Student: How does a binder grip a site where a helix lies beside an exposed strand edge? The strand's backbone needs hydrogen-bond partners, while charged and greasy side chains sit close together around it. The target is HypA, a hydrogenase maturation factor from Frankiaceae.

Target sequence: MHEMGVTTEIVERVSDRLASAAPPGAKVAAVRLEIGRLSGYTAESVRGCFELAAAGTPLEGARLDVTEPAGHGTCRTCGHAVDVADPLATCPSCGGTDLMVQDGQQLRVLGVELAPDAPAANRAGSG

Starting nanobody: QVQLQESGGGLVQAGGSLRLSCAASGNISSIYSMGWYRQAPGKEREFVAAIHNDGIRLYADSVKGRFTISRDNAKNTVYLQMNSLKPEDTAVYYCASNGGEYWGQGTQVTVSS

Here is the predicted structure of the unmutated complex.
């Protein structure tokens, strides 16, 4: 299923970034995720997959904070800017259907909040 | 070899804001993350925030919602925007690369009540 595959990749990517930059043993309290309205994914479908994919990882039990922005487009008939929230959107100014879509298909991690008790590591080497 | 130079520390009133900068130089291609740690008198150094090359940002629980880390790739500079500052944020703030492989000299932040 597309949702499980992409969600597993998100969990793996966050886990790798946690391991390489955060203090040892750090756990995740929340992941902030952006799901564009034209991505083909929904917050509900991704949350279900996230719960399963996060089990046994530092992200287990983490909250998934999702935003679902509309895409930005331009009507090719009248030239007005249009917010595109689904593939059947029409231009509110002229009713045209020929919309040039510029974004809204993204699925990206915006940020990660760590759980308490992440100790400082003083491992800097002078050259 | 990587050099890190912090700036922007100072004295600020509680509830105020401050922006720290960390400019990286040297072997920039070896850097995959940059971040901030802080150390208050009598306490151990603690993690504050980090940003990775892929844009993923990490925040300690104590600063979530108040601090924002960002990067200007053209300048190889990372920023820490600190809002709603509290006296307990008083510390020397250190920039670090790659989870502590290299460290800056530190910049003092003092939050008066």
């Amino acid at each position: 299923m597309h949702e499980m595959g992409v969600t597993t990749e998100i969990v793996e990517r966050v886990s790798d970034r946690l391991a390489s930059a955060a203090p040892p043993g750090a756990k995740v309290a929340a992941v902030r995720l952006e799901i564009g309205r034209l991505s083909g994914y929904t917050a509900e479908s991704v949350r279900g997959c996230f719960e399963l994919a996060a089990a046994g990882t530092p992200l287990e039990g983490a909250r998934l904070d999702v935003t679902e922005p509309a895409g930005h487009g331009t009507c090719r008939t009248c030239g007005h800017a249009v917010d595109v929230a689904d593939p059947l959107a029409t231009c509110p100014s002229c009713g045209g259907t020929d919309l040039m879509v510029q974004d809204g298909q993204q699925l990206r991690v915006l940020g990660v909040e760590l759980a308490p008790d992440a100790p400082a590591a003083n491992r800097a080497g002078s050259g | 070899q990587v050099q890190l130079q912090e700036s922007g520390g100072g004295l600020v009133q509680a509830g105020g804001s401050l922006r720290l900068s960390c400019a990286a130089s040297g072997n920039i291609s070896s850097i995959y993350s940059m971040g901030w740690y802080r150390q208050a008198p009598g306490k151990e150094r603690e993690f504050v925030a980090a940003i990775h090359n892929d844009g993923i940002r990490l925040y300690a629980d104590s600063v979530k919602g108040r601090f924002t880390i960002s990067r200007d790739n053209a300048k190889n500079t990372v920023y820490l925007q600190m809002n709603s500052l509290k006296p307990e944020d008083t510390a020397v703030y250190y920039c670090a690369s790659n989870g502590g492989e290299y460290w800056g000299q530190g910049t003092q932040v003092t939050v008066s009540s």

Tutor: The structures and binding outcomes here all come from computation, not measurement. Numbering runs sequentially along each chain, without an antibody scheme.

At the start, the binder's CDR2 does much of the work. R57 and Y59 pair through their backbones with target V112 and L114, L58 rests against target L18 and V112, and D54 forms salt bridges with target R13 and R17. Each trial is compared with the incumbent, the best design so far.

Student: Tell me if Y32F/A50R compromises binding.

Tutor: Yes, predicted binding is severely compromised. Binder Y32, in CDR1, lay against target S20, and A50, in CDR2, only grazed target A21. The variant has no reliable pose. A long, charged arginine may not fit where alanine sat, but the two changes cannot be separated.

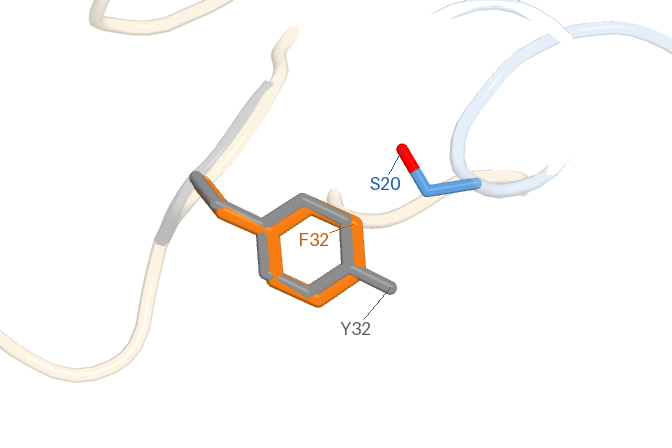
Y32F near target S20, with the variant overlaid on the earlier pose; old side chains are gray, new ones orange and target residues blue. These views use one predicted model apiece and draw its polar contacts as dashes; the description keeps to bonds found in a majority of the models.

Student: Tell me whether R57L affects how the binder binds the target.

Tutor: It seems to: predicted binding weakens. Leucine keeps the backbone pairing with target V112 but loses arginine's hydrogen bond to the backbone of target L110. Binder L58 also slips off V112. Leucine apparently offers nothing to make up for those losses.

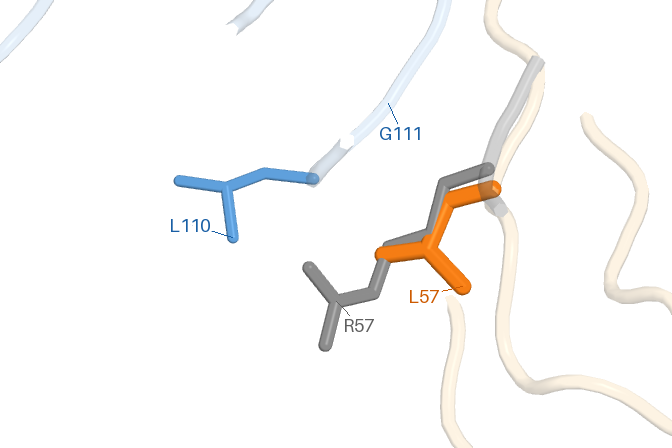
R57L beside target L110 and G111.

Student: Could L58Q weaken the interaction with the target?

Tutor: Yes, it likely weakens it greatly, and the binder can no longer be placed with confidence. Its L58 sat against target L18 and V112, between helix and strand. Burying a polar amide among those hydrocarbon side chains probably costs hydrogen bonds to water without replacing them.

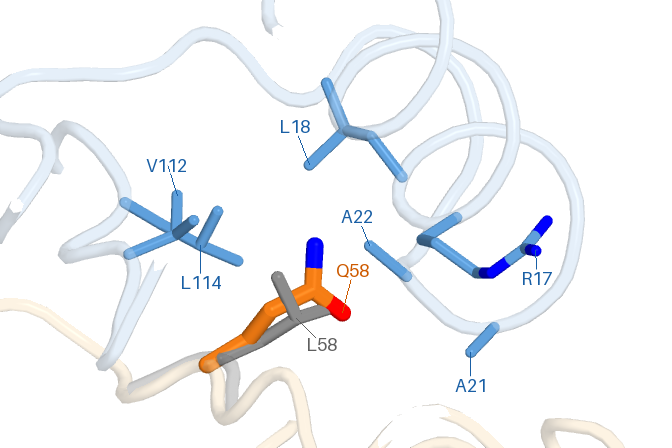
L58Q overlaid on the earlier pose, among target R17, L18, A21, A22, V112 and L114.

Student: Does Y59V reduce the binder's affinity for the target?

Tutor: No, it raises the predicted affinity, and this becomes the incumbent. Valine retains the backbone hydrogen bonds to target V112 and L114 and adds contact with target E113, although binder L58 loses touch with V112. A smaller aliphatic side chain may sit more comfortably along this strand than a tyrosine ring.

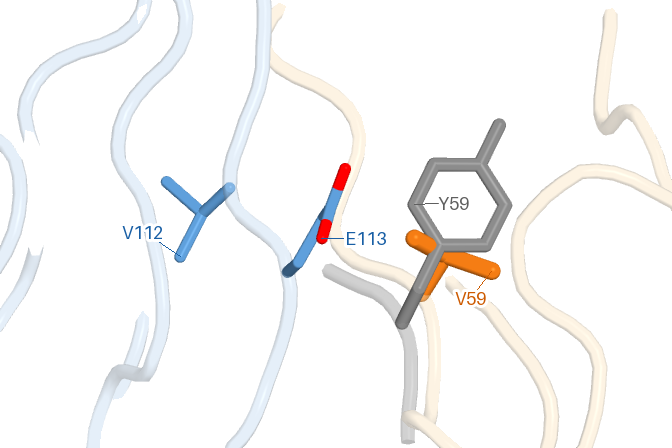
Y59V beside target V112 and E113.

Student: Tell me if Y32D/H52F compromises binding.

Tutor: It doesn't; predicted binding strengthens, and both changes pass into the incumbent. Binder position 32 gives up its contact with target S20. In CDR2, H52 was hydrogen-bonded to target R17 and lay against it, whereas F52 spreads over R17, S20 and A21. Binder L58 regains V112, while F47 loses target A22.

A nonpolar ring plausibly suits that helix face, since even arginine has a hydrocarbon stem. Still, neither change is tested alone, so the credit belongs to the pair.

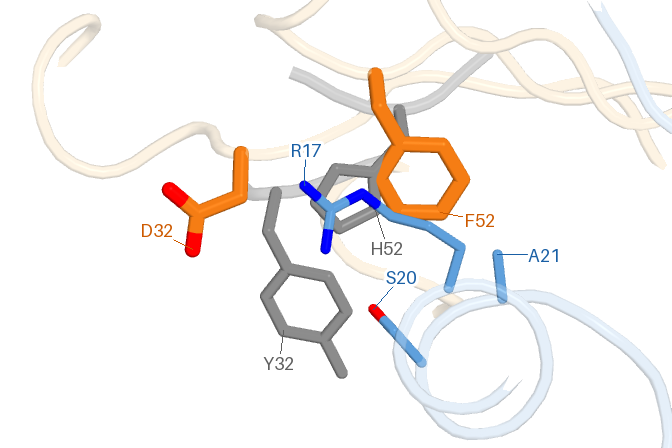
Y32D/H52F with target R17, S20 and A21.

Student: Tell me whether G55V affects how the binder binds the target.

Tutor: It seems to: modelled binding weakens. Either residue merely brushes target L110, and binder I56 even gains contact with target R17, so the contacts don't explain the drop. Glycine may allow a bend in CDR2 that branched valine resists.

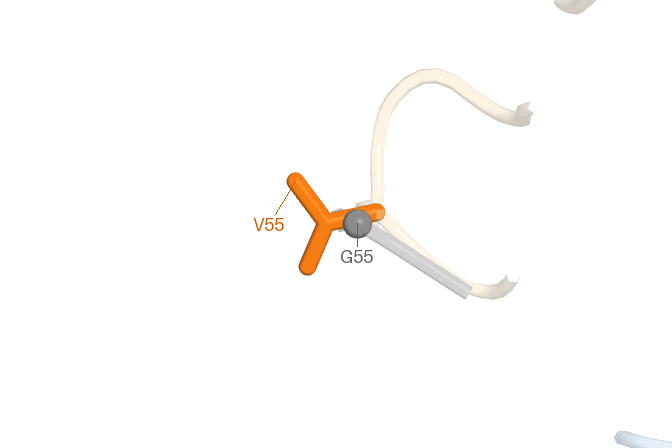
G55V, with no target residue near enough to draw.

Student: Could R57F/L58D weaken the interaction with the target?

Tutor: Yes, it likely weakens it drastically, leaving no trustworthy pose. Binder R57 paired with the backbone of target V112, and L58 nestled against L18 and V112. I suspect the aspartate, because burying a charge should be harder still than burying glutamine, but this trial alone cannot assign blame.

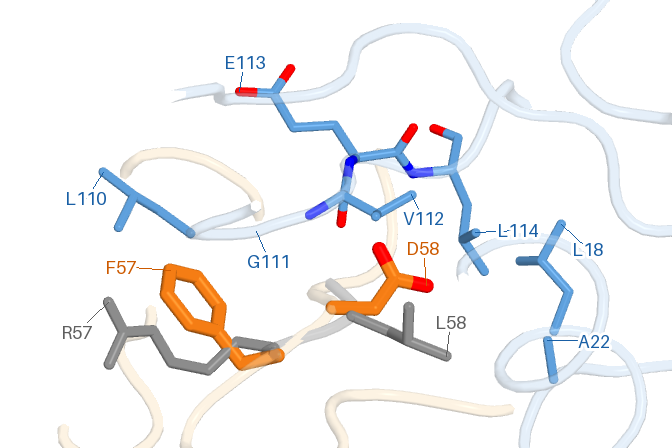
R57F/L58D overlaid on the earlier pose, near target L18, A22 and the strand from L110 to L114.

Student: Does V59L reduce the binder's affinity for the target?

Tutor: No, predicted affinity is about the same, so valine stays. Leucine preserves the backbone bonds to target V112 and L114 but drops the contact with E113. That suggests touching E113 was not the main reason valine did better than tyrosine.

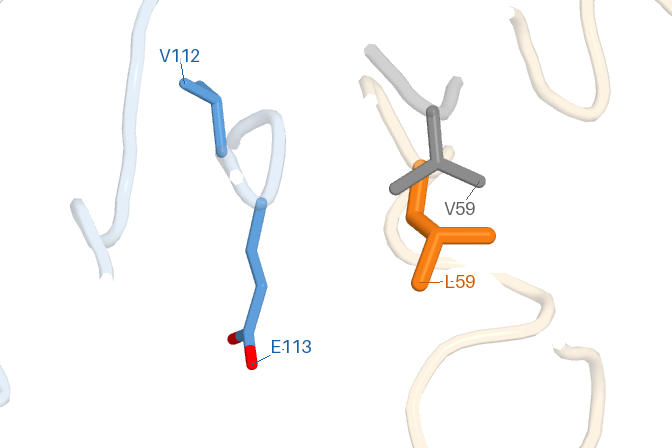
V59L next to target V112 and E113.

Student: Tell me if F52Y compromises binding.

Tutor: Yes, predicted binding is badly compromised. Phenylalanine covered target R17, S20 and A21. Tyrosine still leans on R17 and makes hydrogen bonds to its backbone and to S20, but no longer packs against S20 or A21. Accommodating the hydroxyl may pull the ring off the helix, so added hydrogen bonds need not mean a better interface.

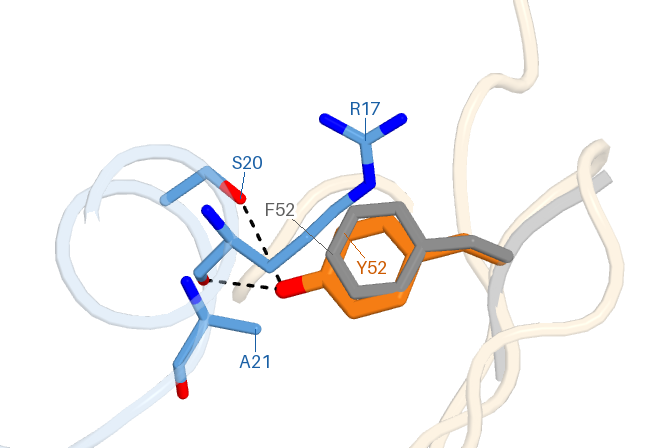
F52Y against target R17, S20 and A21.

Student: Tell me whether R57F by itself affects how the binder binds the target.

Tutor: It seems to: predicted binding improves, giving a new incumbent. Arginine was contributing only its backbone pairing with target V112. Phenylalanine keeps that, adds backbone pairing with L110, and lies over target R32, L110 and G111. Glycine has no side chain, which probably leaves room for a flat ring against the strand.

Binder L58 also gains target A21. The improvement comes despite binder Y37 losing its hydrogen bond to A21, F52 leaving S20 and I56 leaving R13. It also points to L58D as the trouble in the earlier pair.

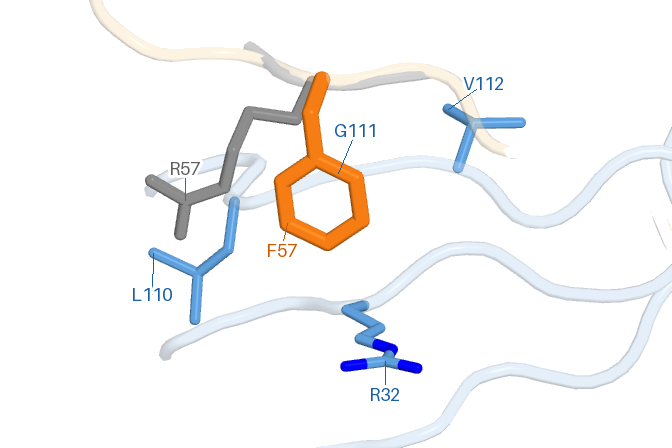
R57F with target R32, L110, G111 and V112.

Student: Could F57L/N98Y weaken the interaction with the target?

Tutor: Yes, it likely weakens it a great deal. Binder L57 loses the ring's packing on target R32, L110 and G111, along with the backbone bond to L110. In CDR3, N98 hardly reached target S20, whereas Y98 contacts A21. Binder Y37 and F47 also engage A21, while L58 leaves it. Losing the ring is a plausible cause, though the tyrosine may contribute.

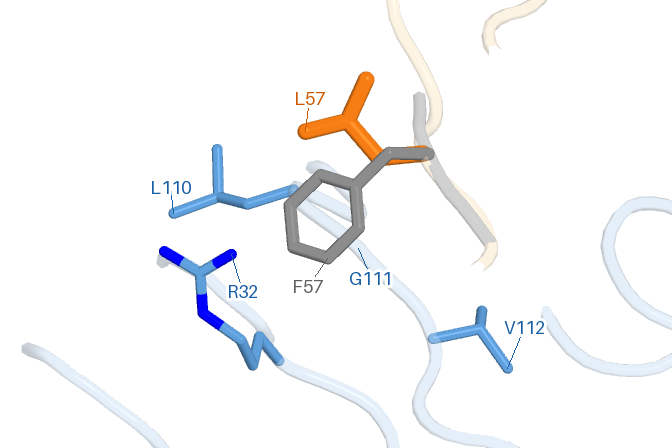
F57L near target R32, L110, G111 and V112.

Student: Does G55A/F57M reduce the binder's affinity for the target?

Tutor: Yes, it sharply reduces the predicted affinity. Binder A55, like glycine, only skims target L110. M57 keeps the backbone pairing with V112 but none of the ring's packing or the bond to L110. The contacts of binder Y37, F52 and I56 that vanished with R57F return, evidently without compensating. Flexible methionine may be a poor substitute for a flat ring, but alanine could also strain the loop.

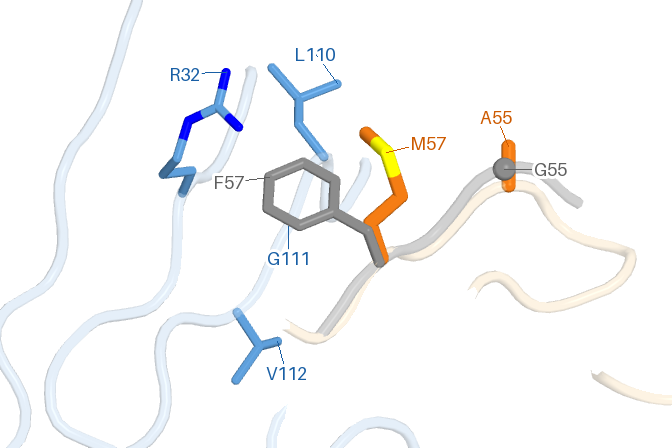
G55A/F57M with target R32, L110, G111 and V112.

Student: Tell me if L58Y compromises binding.

Tutor: Yes, predicted binding is compromised. In the incumbent, binder L58 touches target R17, A21, A22 and V112. Tyrosine keeps R17 and V112, reaches V14 and L18, and hydrogen-bonds to the V14 backbone, but gives up A21 and A22. Binder F47 picks up A22. The groove seems to admit the larger, polar-tipped ring while fitting a compact hydrocarbon better.

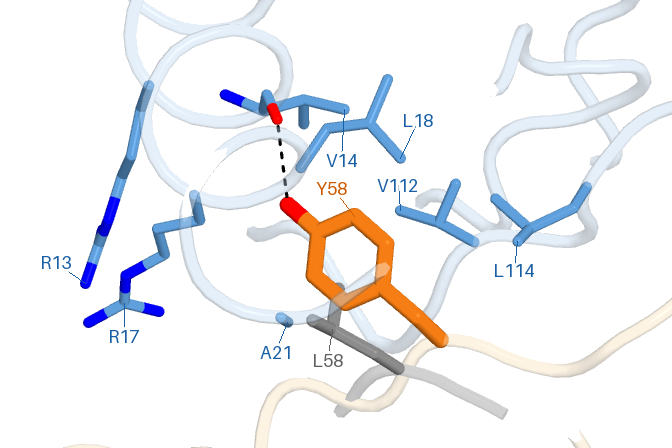
L58Y among target V14, R17, L18, A21 and V112.

Student: Tell me whether L58I affects how the binder binds the target.

Tutor: It doesn't appear to in the predictions, and leucine is retained. Isoleucine keeps target A22 and V112 and trades R17 and A21 for L18 and L114. Similar size and greasiness seem to matter more than exactly which neighbours it touches.

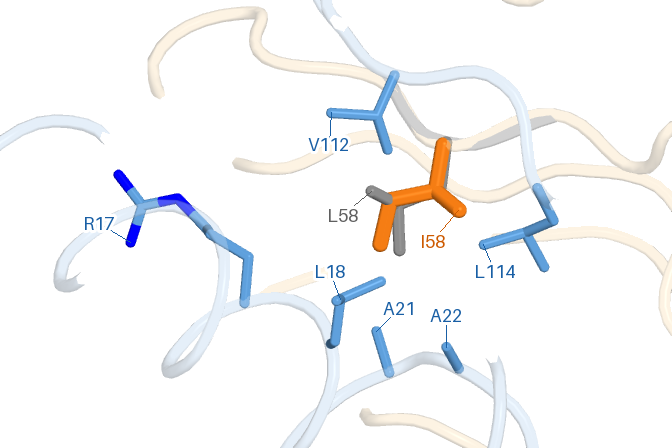
L58I among target R17, L18, A21, A22, V112 and L114.

Student: Could I28T weaken the interaction with the target?

Tutor: Unlikely; it should stay similar, and the incumbent stands. Neither isoleucine nor threonine makes a lasting target contact from this CDR1 position, so the added polarity probably has little bearing on the interface.

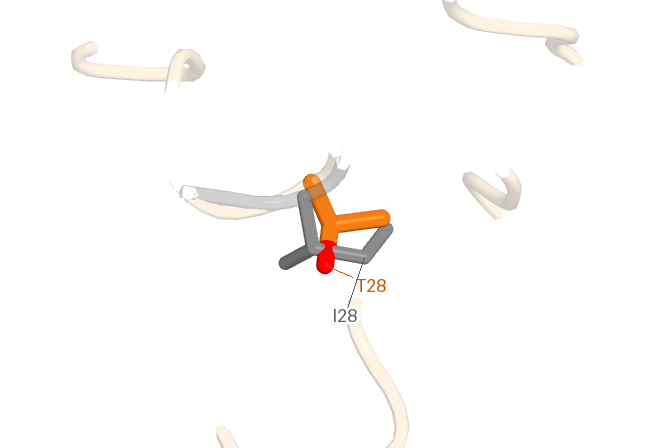
I28T, with the earlier binder overlaid on the new pose and no target residue close enough to show.

Student: With F57 in place, does V59L reduce the binder's affinity for the target?

Tutor: No, it again leaves predicted affinity much as it is, and valine stays. The contact with target E113 disappears while the backbone bonds to V112 and L114 persist. Either aliphatic residue seems able to support that pairing.

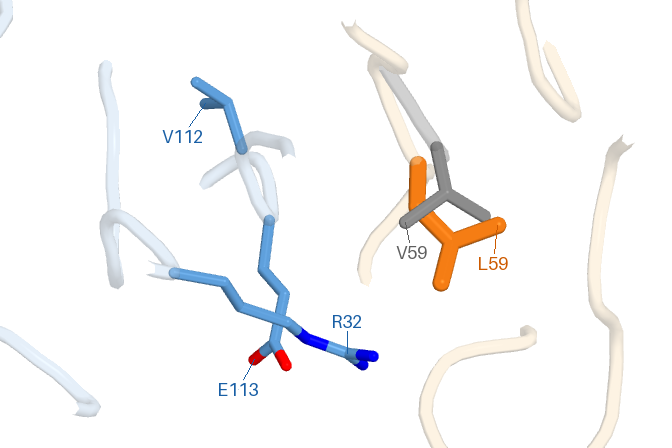
V59L near target R32, V112 and E113.

Student: Tell me if F52E/F57L compromises binding.

Tutor: Yes, predicted binding is heavily compromised. Binder E52 still touches target R17 and hydrogen-bonds to S20, but loses A21 and forms no salt bridge with the arginine. L57 keeps the backbone bonds to L110 and V112 without the ring's packing. Binder L58 loses A21 and V112, and D61 gains a backbone bond to target L114 but nears the like-charged E113. Neither change can be singled out, yet backbone pairing alone appears insufficient.

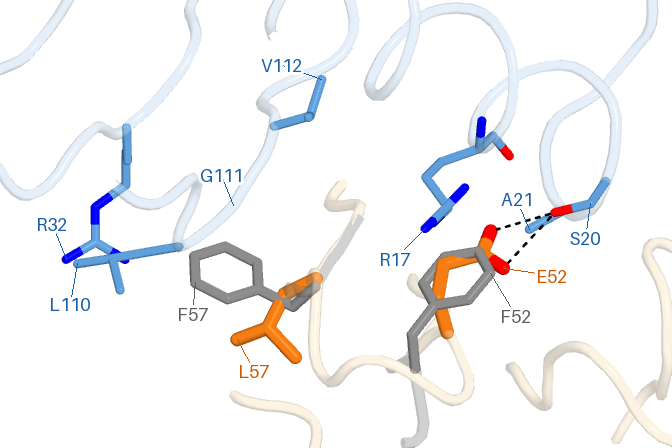
F52E/F57L with target R17, S20, A21, R32, L110, G111 and V112.

Student: Which design is best overall?

Tutor: The one carrying Y32D/H52F/R57F/Y59V. It has a confidently modelled interface and is predicted to bind far better than the start.

Final sequence: QVQLQESGGGLVQAGGSLRLSCAASGNISSIDSMGWYRQAPGKEREFVAAIFNDGIFLVADSVKGRFTISRDNAKNTVYLQMNSLKPEDTAVYYCASNGGEYWGQGTQVTVSS

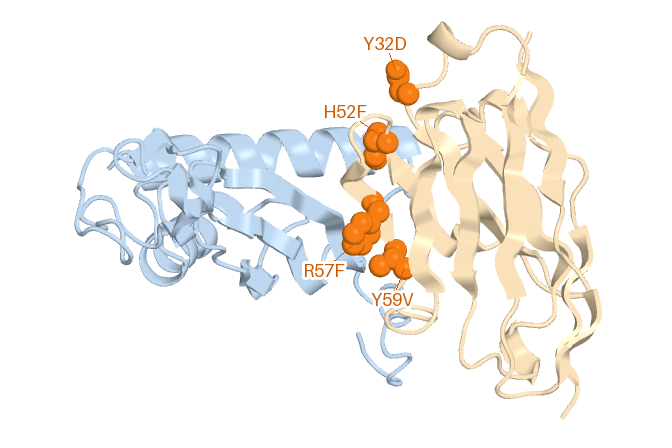
The whole final complex, with the target pale blue, the binder pale orange and side chains that differ from the start as orange spheres.

Student: So what does this target want from a binder?

Tutor: The predictions favor a CDR2 whose backbone, at positions 57 and 59, pairs with target L110, V112 and L114, with nonpolar side chains arranged around it. They favor phenylalanine at binder 57, over target R32, L110 and G111; leucine or isoleucine at 58, between helix and strand; and valine or leucine at 59. Phenylalanine at 52, which arrived together with D32, covers target R17 and A21.

Around that core, binder D54 and K64 form salt bridges with target R17 and E113, I56 touches V109, and framework F47 rests on P23 and L114, though no trial tests those positions.

The predictions argue against polar, charged or bulky residues at binder 58, tyrosine at 52, valine in place of G55, and giving up the ring at 57. Here they favor close nonpolar packing over extra side-chain hydrogen bonds.